# Fitting a minibinder to a ribbon-helix-helix protein

We start with a 77-residue minibinder that rests two helices against its target, a CopG-like ribbon-helix-helix domain-containing protein from an unclassified Microcoleus.

The target sequence, possibly one domain of that protein: MYASKQAMPSKKPVITIRVNPEEYEVLQEWADSEFRSVPSLVLAFVRKTLLERKQQHPDYRTQQPKSK

The starting binder: SSSLSREEIRKRGILILMKTYVDMIEDLKKNKDDDDDDDVDELINALVDAIKSLAPYTDDPKKAKKFIKKAEKIANS

The binder's first helix lies across target V26, L27, W30, V42 and F45 and reaches an extended loop at I15 and I17, with salt bridges to target E23 and R18. Its second helix follows the target helix running through F45, T49, L50 and R53. All structures here are models, and every effect on binding is a computed estimate that no experiment has tested.

Each mutant is made from the current lead, the best design so far, and compared with it. Mutations are always in the binder.

## The two helices and the surface around target W30

The first mutant pairs G13L with D49L. Binder G13 just grazes target V26, L27 and W30, while binder D49 lies against target T49 and forms a salt bridge with R53. The pair is predicted to destabilize the complex severely. The model cannot place the binder reliably, so there are no new contacts to read. Leucine may crowd the glycine's niche, the missing charge may matter, or both.

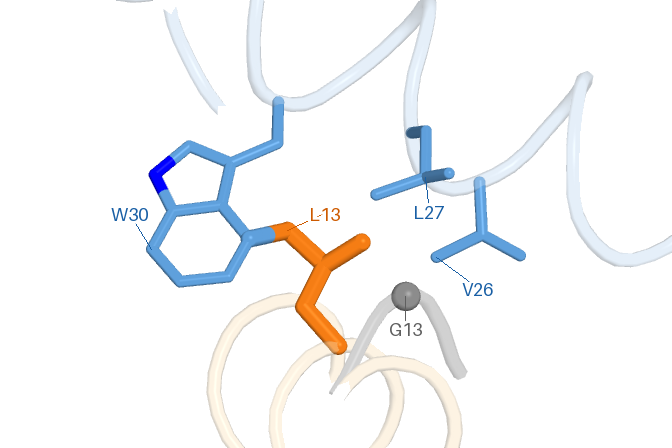
G13L beside target V26, L27 and W30, with the old side chain gray, the new one orange and target residues blue. Dashes in these pictures mark polar contacts in a single prediction; some don't hold up in repeat predictions, and the text doesn't count them.

Next come D27Q, D36A and L54Q. Binder D27 pairs with target R18, binder D36 sits in a loop with no lasting contact, and binder L54 touches target F45. This mutant ranks about the same, and we keep the starting design. The new Q27 hydrogen-bonds to the backbone of target T16, and Q54 meets target F45 and T49, which may offset the lost salt bridge.

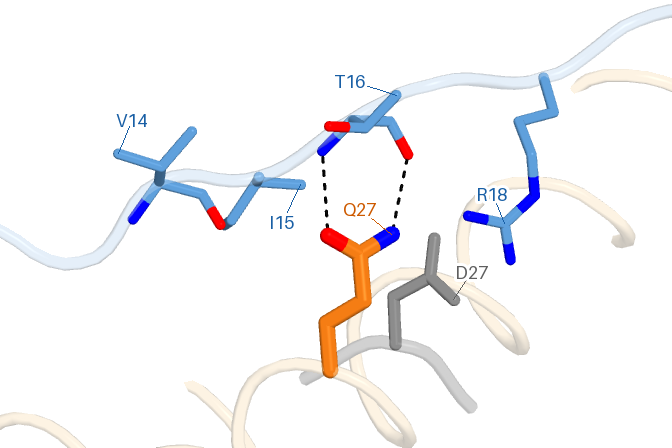
D27Q with target V14, I15, T16 and R18.

Now consider I14Y and S53L. Binder I14 rests on target W30, and binder S53 has no steady partner. The mutant comes out ahead in the prediction and becomes the current lead. Its Y14 stays against target W30, while its L53 reaches target F45 and K48. Covering more of that phenylalanine is a plausible benefit, though we cannot separate the two mutations.

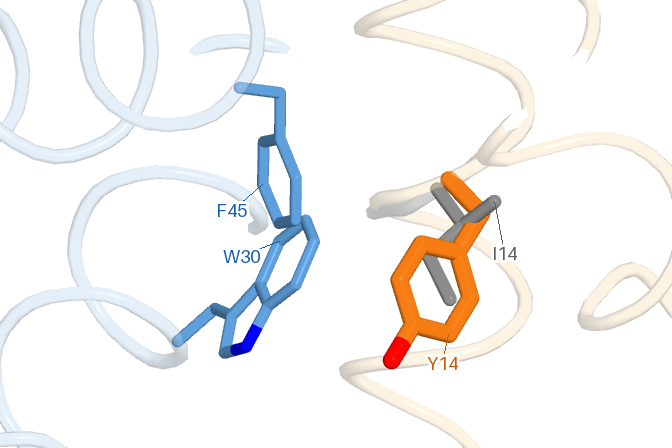
I14Y with target W30 and F45.

## The rim at target R53

We turn to D23N with E42F. Binder D23 leans on target R18, and binder E42 makes a salt bridge with target R53. The prediction is essentially level, so neither is kept. The asparagine only brushes target R18, while the phenylalanine spreads over target L50, R53, K54 and Y60. Broader packing may roughly repay the loss of two charges.

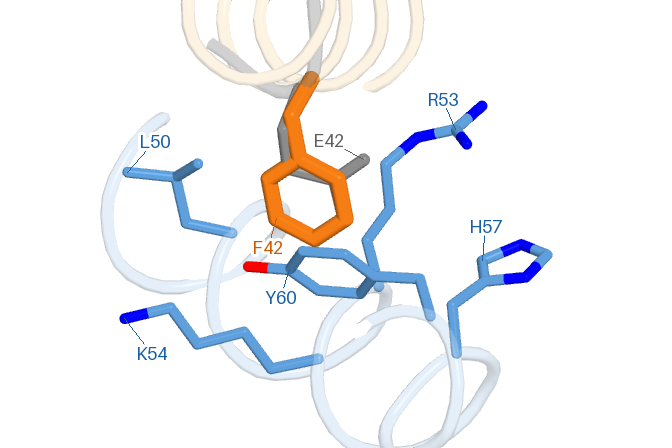
E42F among target L50, R53, K54, H57 and Y60.

E42F appears again, now with R10I and T20I. Besides the glutamate that pairs with target R53, this replaces residues touching target W30 and I17, respectively. The combination ranks worse. The phenylalanine finds the same partners, binder I10 stays on target W30, and binder I20 adds target V19 and V42. But the binder shifts, and its Y21 loses a hydrogen bond to the backbone of target V42. Since E42F is tolerated in the previous mutant, the isoleucines are the likelier cause.

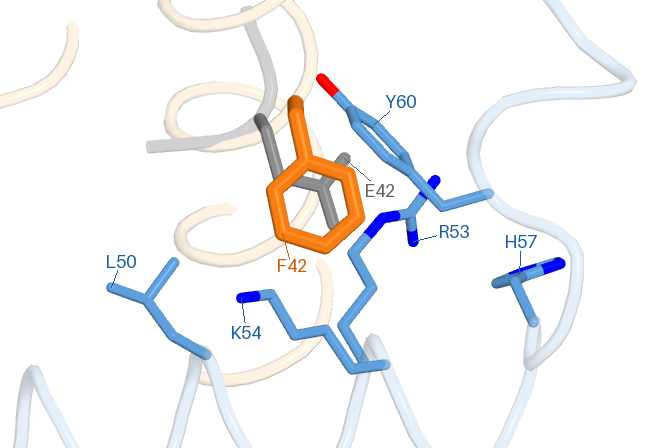
E42F in this triple mutant, with target L50, R53, K54, H57 and Y60.

## The core, from target V42 to L50

Take R12T, Y14F and Y21F. Binder R12 skims target V26, binder Y14 sits on target W30, and binder Y21 touches target V42 and V46 while making that backbone hydrogen bond. By the model, this mutant is much less likely to bind. The threonine meets target V26 and both phenylalanines reach target F45, but position 21 has no hydroxyl left to bond with. Binder N45 and A46 also lose contacts with target R53 and T49. The missing hydroxyls may help set how the helices sit.

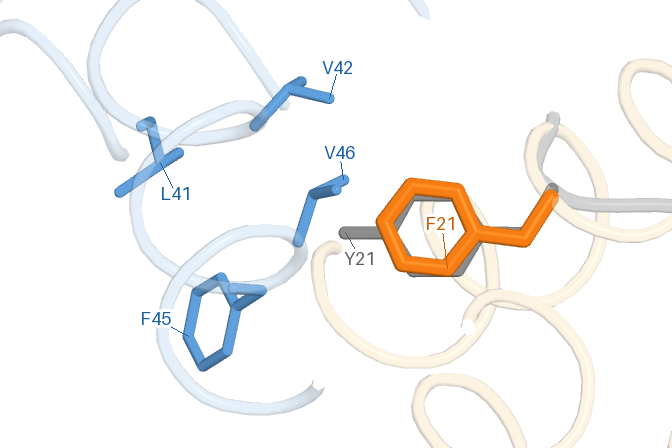
Y21F with target L41, V42, F45 and V46.

The next set is L28M, A46S and D49S. Binder L28 lightly touches target P13. Binder A46 nestles against target T49 and L50, its backbone hydrogen-bonded to the threonine, and binder D49 contacts target T49 and R53. The mutant falls far behind in the prediction. The pose moves, binder M28 and S49 hold no steady contact, and binder S46 only grazes target T49 and R53. The serines probably loosen the second helix by removing nonpolar contact and a salt bridge.

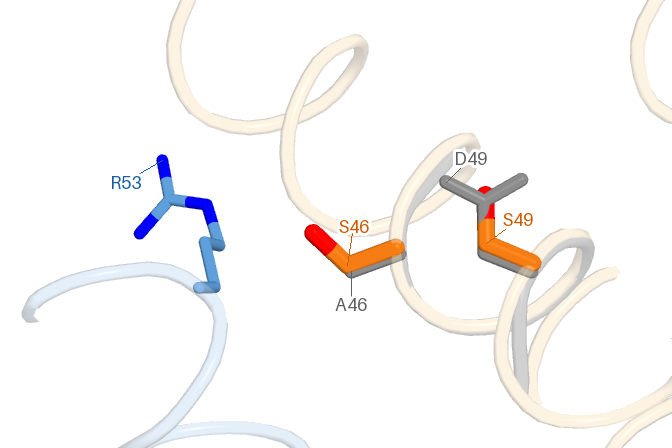
A46S and D49S near target R53, with the earlier binder overlaid on the mutant's pose.

What about I9V, E26L and A50Q? Binder I9 contacts target E29 and W30, binder E26 hardly reaches target R18, and binder A50 fits against target F45 and V46. Together they rank far worse. The valine keeps the same partners and the leucine has none. The glutamine turns to hydrogen-bond with target T49, while binder Y21 loses its hold on target V42. Perhaps glutamine is too long for the alanine's place.

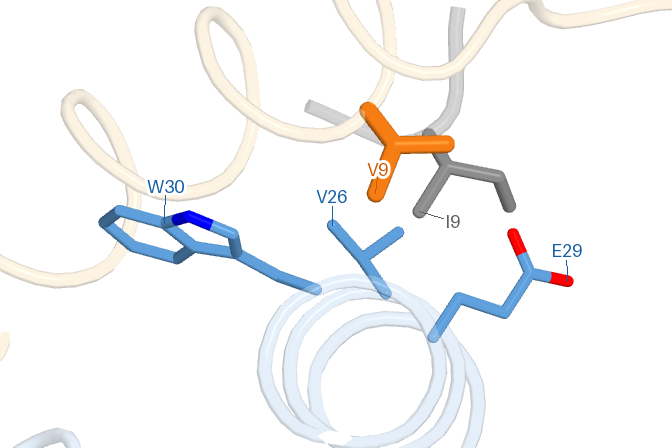
I9V with target V26, E29 and W30.

Then we have M24T, A46L and L53F. The methionine covers target I15 and I17, the alanine target T49 and L50, and the leucine target F45 and K48. These are predicted to destabilize the complex. Binder T24 trades target I17 for a hydrogen bond to the T16 backbone, binder F53 keeps the leucine's partners, and binder L46 adds target V46 and R53. Yet neighboring binder L43 and L47 lose contacts, suggesting that bulk at 46 props the helix away.

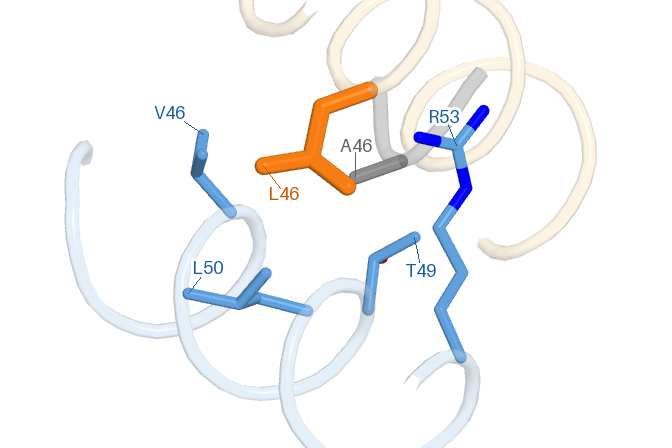
A46L with target V46, T49, L50 and R53.

Another mutant combines I16L, Y21Q and L53W. Binder I16 lies on target E23, V26 and L27, binder Y21 on target V42 and V46, and binder L53 on target F45 and K48. Binding becomes far less likely, by the model. No dependable arrangement emerges, so contacts cannot tell us which mutation is responsible.

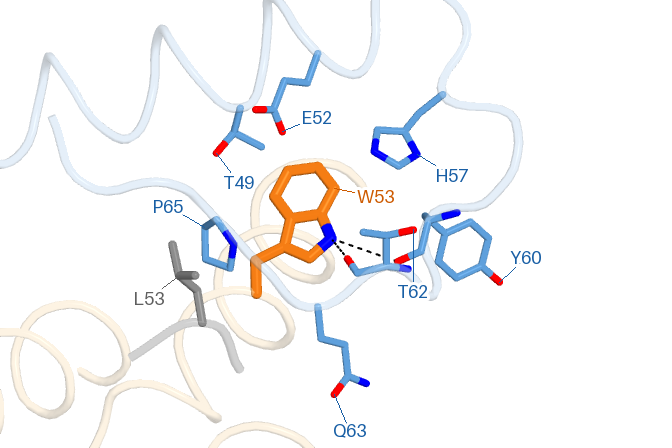
L53W drawn with target T49, E52, H57 and Y60, among others.

## The target's extended loop and the neighboring core

Now we try N31Q, D38P and L47I. Binder N31 and D38 make no persistent contact, and binder L47 touches target V46. This mutant is predicted to stabilize the complex, and all three mutations join the current lead. Binder Q31 lies against target V14 and hydrogen-bonds to its backbone, and binder V40 gains target P13. The isoleucine keeps target V46, and the proline has no steady partner. Glutamine's extra carbon may supply the reach to the loop, although proline could also help by steadying the start of the second helix.

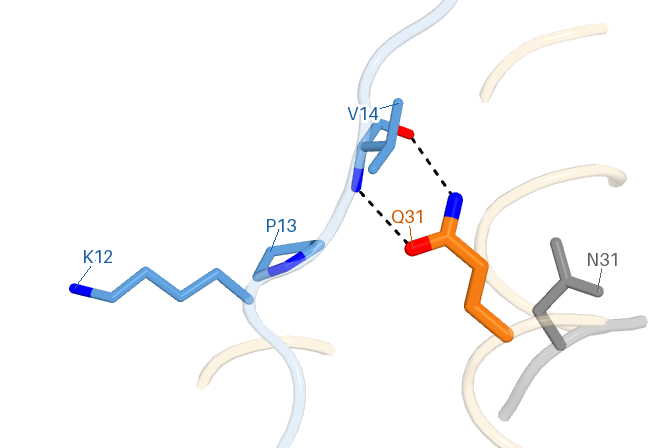
N31Q with target K12, P13 and V14.

Q31W and E42H replace that glutamine on target V14 and the glutamate paired with target R53. The mutant ranks far worse, and the model settles on no trustworthy pose. A bulky indole may be a poor substitute for a slim amide beside the backbone, but the histidine could contribute too.

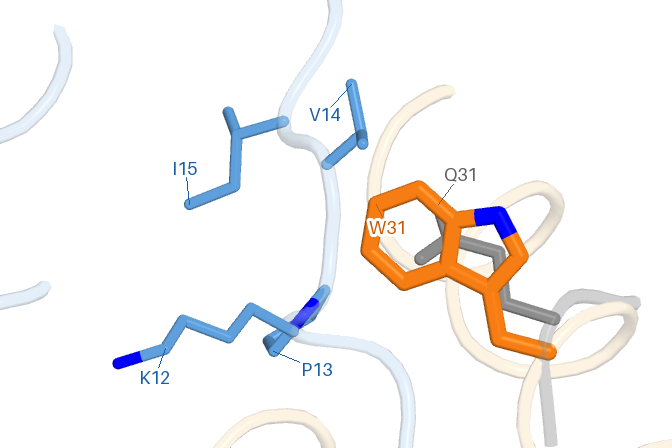
Q31W overlaid on the earlier design's pose, with target K12, P13, V14 and I15.

With Y21L and L43W, we change the tyrosine bonded to target V42 and a leucine resting on target I15. The prediction puts this pair far behind. The tryptophan covers target P13 and I15, but binder L21 scarcely reaches target V42 and V46, and binder E42 loses its salt bridge. Leucine seems too short for this site, and its side chain cannot hydrogen-bond.

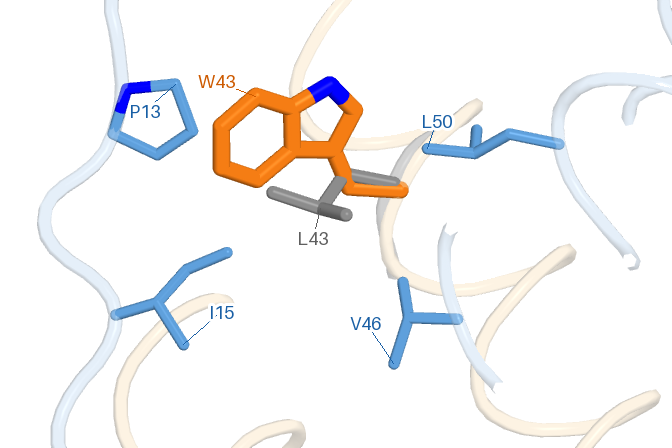
L43W with target P13, I15, V46 and L50.

Next are L17Y and A46S. Binder L17 sits among target L27, W30, V42 and F45, and binder A46 against target T49 and L50. The result is less likely to bind, by the model. The tyrosine keeps the same neighbors, but the serine only skims target L50 and K54. The binder slides, and its Y21 now bonds to target T49 instead of V42. Both mutants carrying A46S change pose, which casts suspicion on the serine without isolating it.

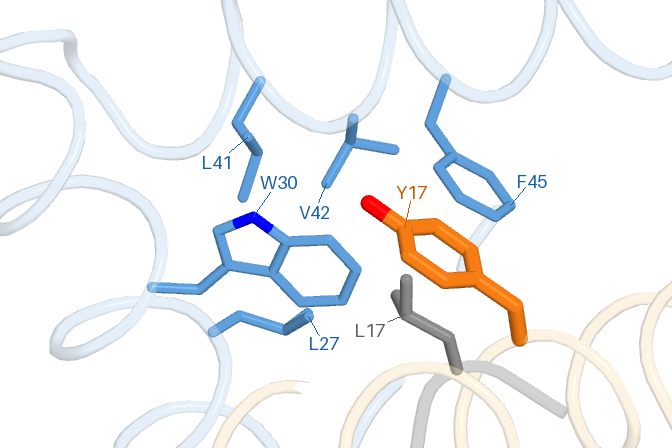
L17Y with target L27, W30, L41, V42 and F45.

## The charged edges and the helices between them

Consider I16V, K19N and D27F. Binder I16 contacts target E23, V26 and L27, while binder K19 and D27 form salt bridges with target E23 and R18. A large destabilization of the complex is predicted. Both bridges disappear, the valine loses target V26, and the phenylalanine settles on target I15 and T16 as binder Q31 loses its hydrogen bond. Recall that D27Q is tolerated, so the bridge to target R18 is unlikely to be the whole explanation.

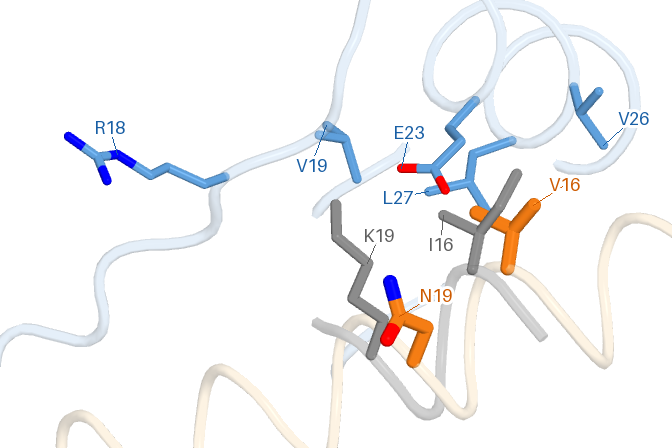
I16V and K19N with target R18, V19, E23, V26 and L27.

Y21W and D23M alter the tyrosine on target V42 and V46 and an aspartate now just within reach of target R18. This mutant comes out far behind in the prediction. Tryptophan preserves the hydrogen bond to target V42 and adds F45, and methionine covers target I17 and R18. However, binder D27 loses its salt bridge, and binder V40 and L53 lose contacts. Keeping the hydrogen bond is evidently not enough: ring size may matter too, or methionine may disturb the edge.

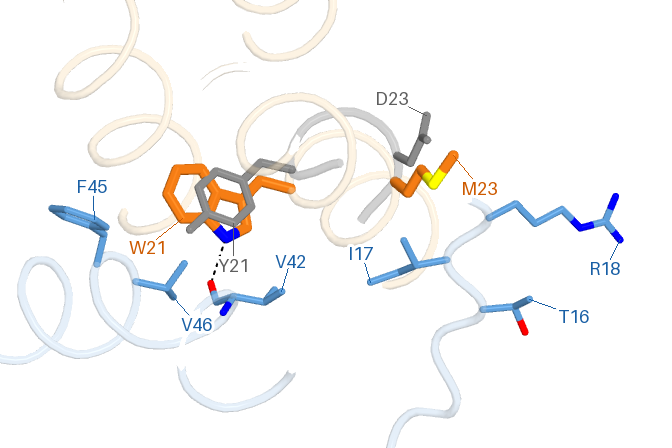
Y21W and D23M with target T16, I17, R18, V42, F45 and V46.

Here is E42F with L54V, replacing the glutamate on target R53 and the leucine on target F45. The pair ranks better and becomes the current lead. Binder F42 contacts target L50, R53, K54, H57 and Y60, and binder D39 gains a hydrogen bond to target Y60. The valine stays on target F45, now joined by binder Y14. Given its earlier showings, any benefit of E42F seems to depend on its surroundings, and the valine may share the credit.

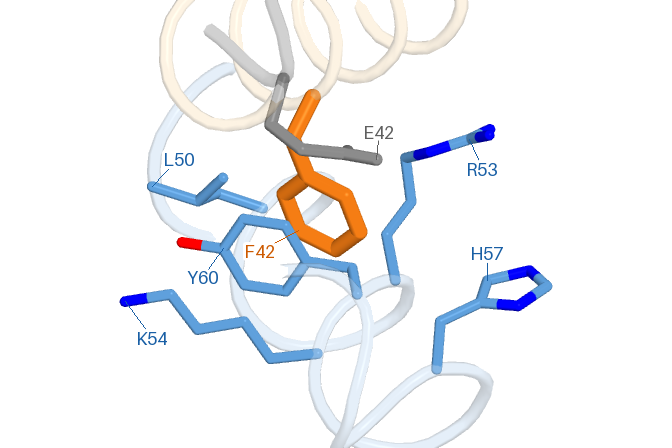
E42F in this double mutant, with target L50, R53, K54, H57 and Y60.

Now take R10Y and A46W. Binder R10 lies along target W30, and binder A46 touches target L50 while its backbone bonds to target T49. The model finds this mutant far less likely to bind. The tyrosine stays on target W30, and the tryptophan hydrogen-bonds to target T49 and the V46 backbone. But binder F42 loses target L50 and R53, and binder D39 loses its bond to target Y60. Again, bulk at 46 appears to displace its neighbors.

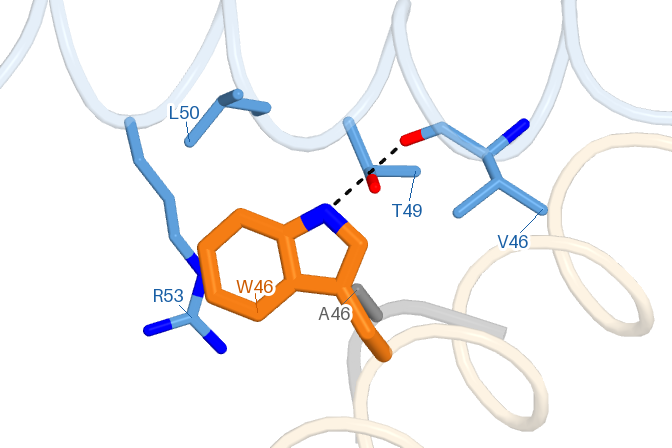
A46W with target V46, T49, L50 and R53.

## The whole interface

The best design carries I14Y, N31Q, D38P, E42F, L47I, S53L and L54V. It ranks far better than the start, with a confidently predicted interface.

Its sequence: SSSLSREEIRKRGYLILMKTYVDMIEDLKKQKDDDDDPDVDFLINAIVDAIKLVAPYTDDPKKAKKFIKKAEKIANS

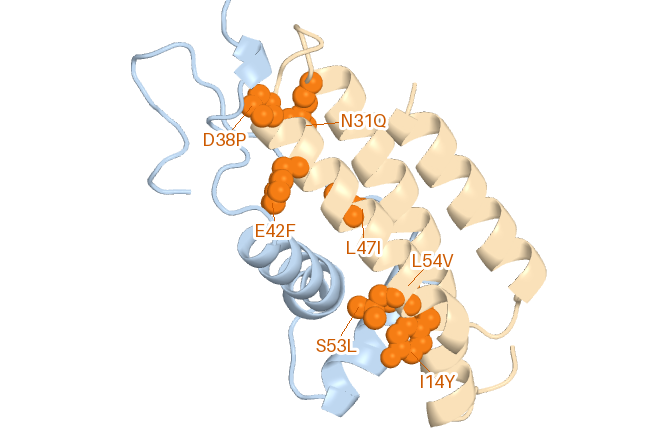
The final complex, with the target pale blue, the binder pale orange and side chains that differ from the start as orange spheres.

So what does this target want? The predictions favor a nonpolar core, with binder Y14, I16 and L17 covering the surface around target L27, W30 and F45, and aliphatic side chains at binder 47, 53 and 54 meeting target V46 and F45. They favor tyrosine at binder 21, combining a ring of moderate size with a hydrogen bond to the target V42 backbone, and small, nonpolar alanines at binder 46 and 50.

Around that core, they favor binder Q31 reaching the target V14 backbone, binder K19 and D49 complementing the charges of target E23 and R53, and, in a suitable context, binder F42 against the patch from target L50 to Y60.

They disfavor designs that replace binder Y21, add bulk at binder 13, 46 or 50, put serine at 46, or remove the charge at 19 or 49. Because the mutations all come in groups, these preferences are inferences. Throughout, a side chain's extra contacts count for little in the predictions when its neighbors lose their fit.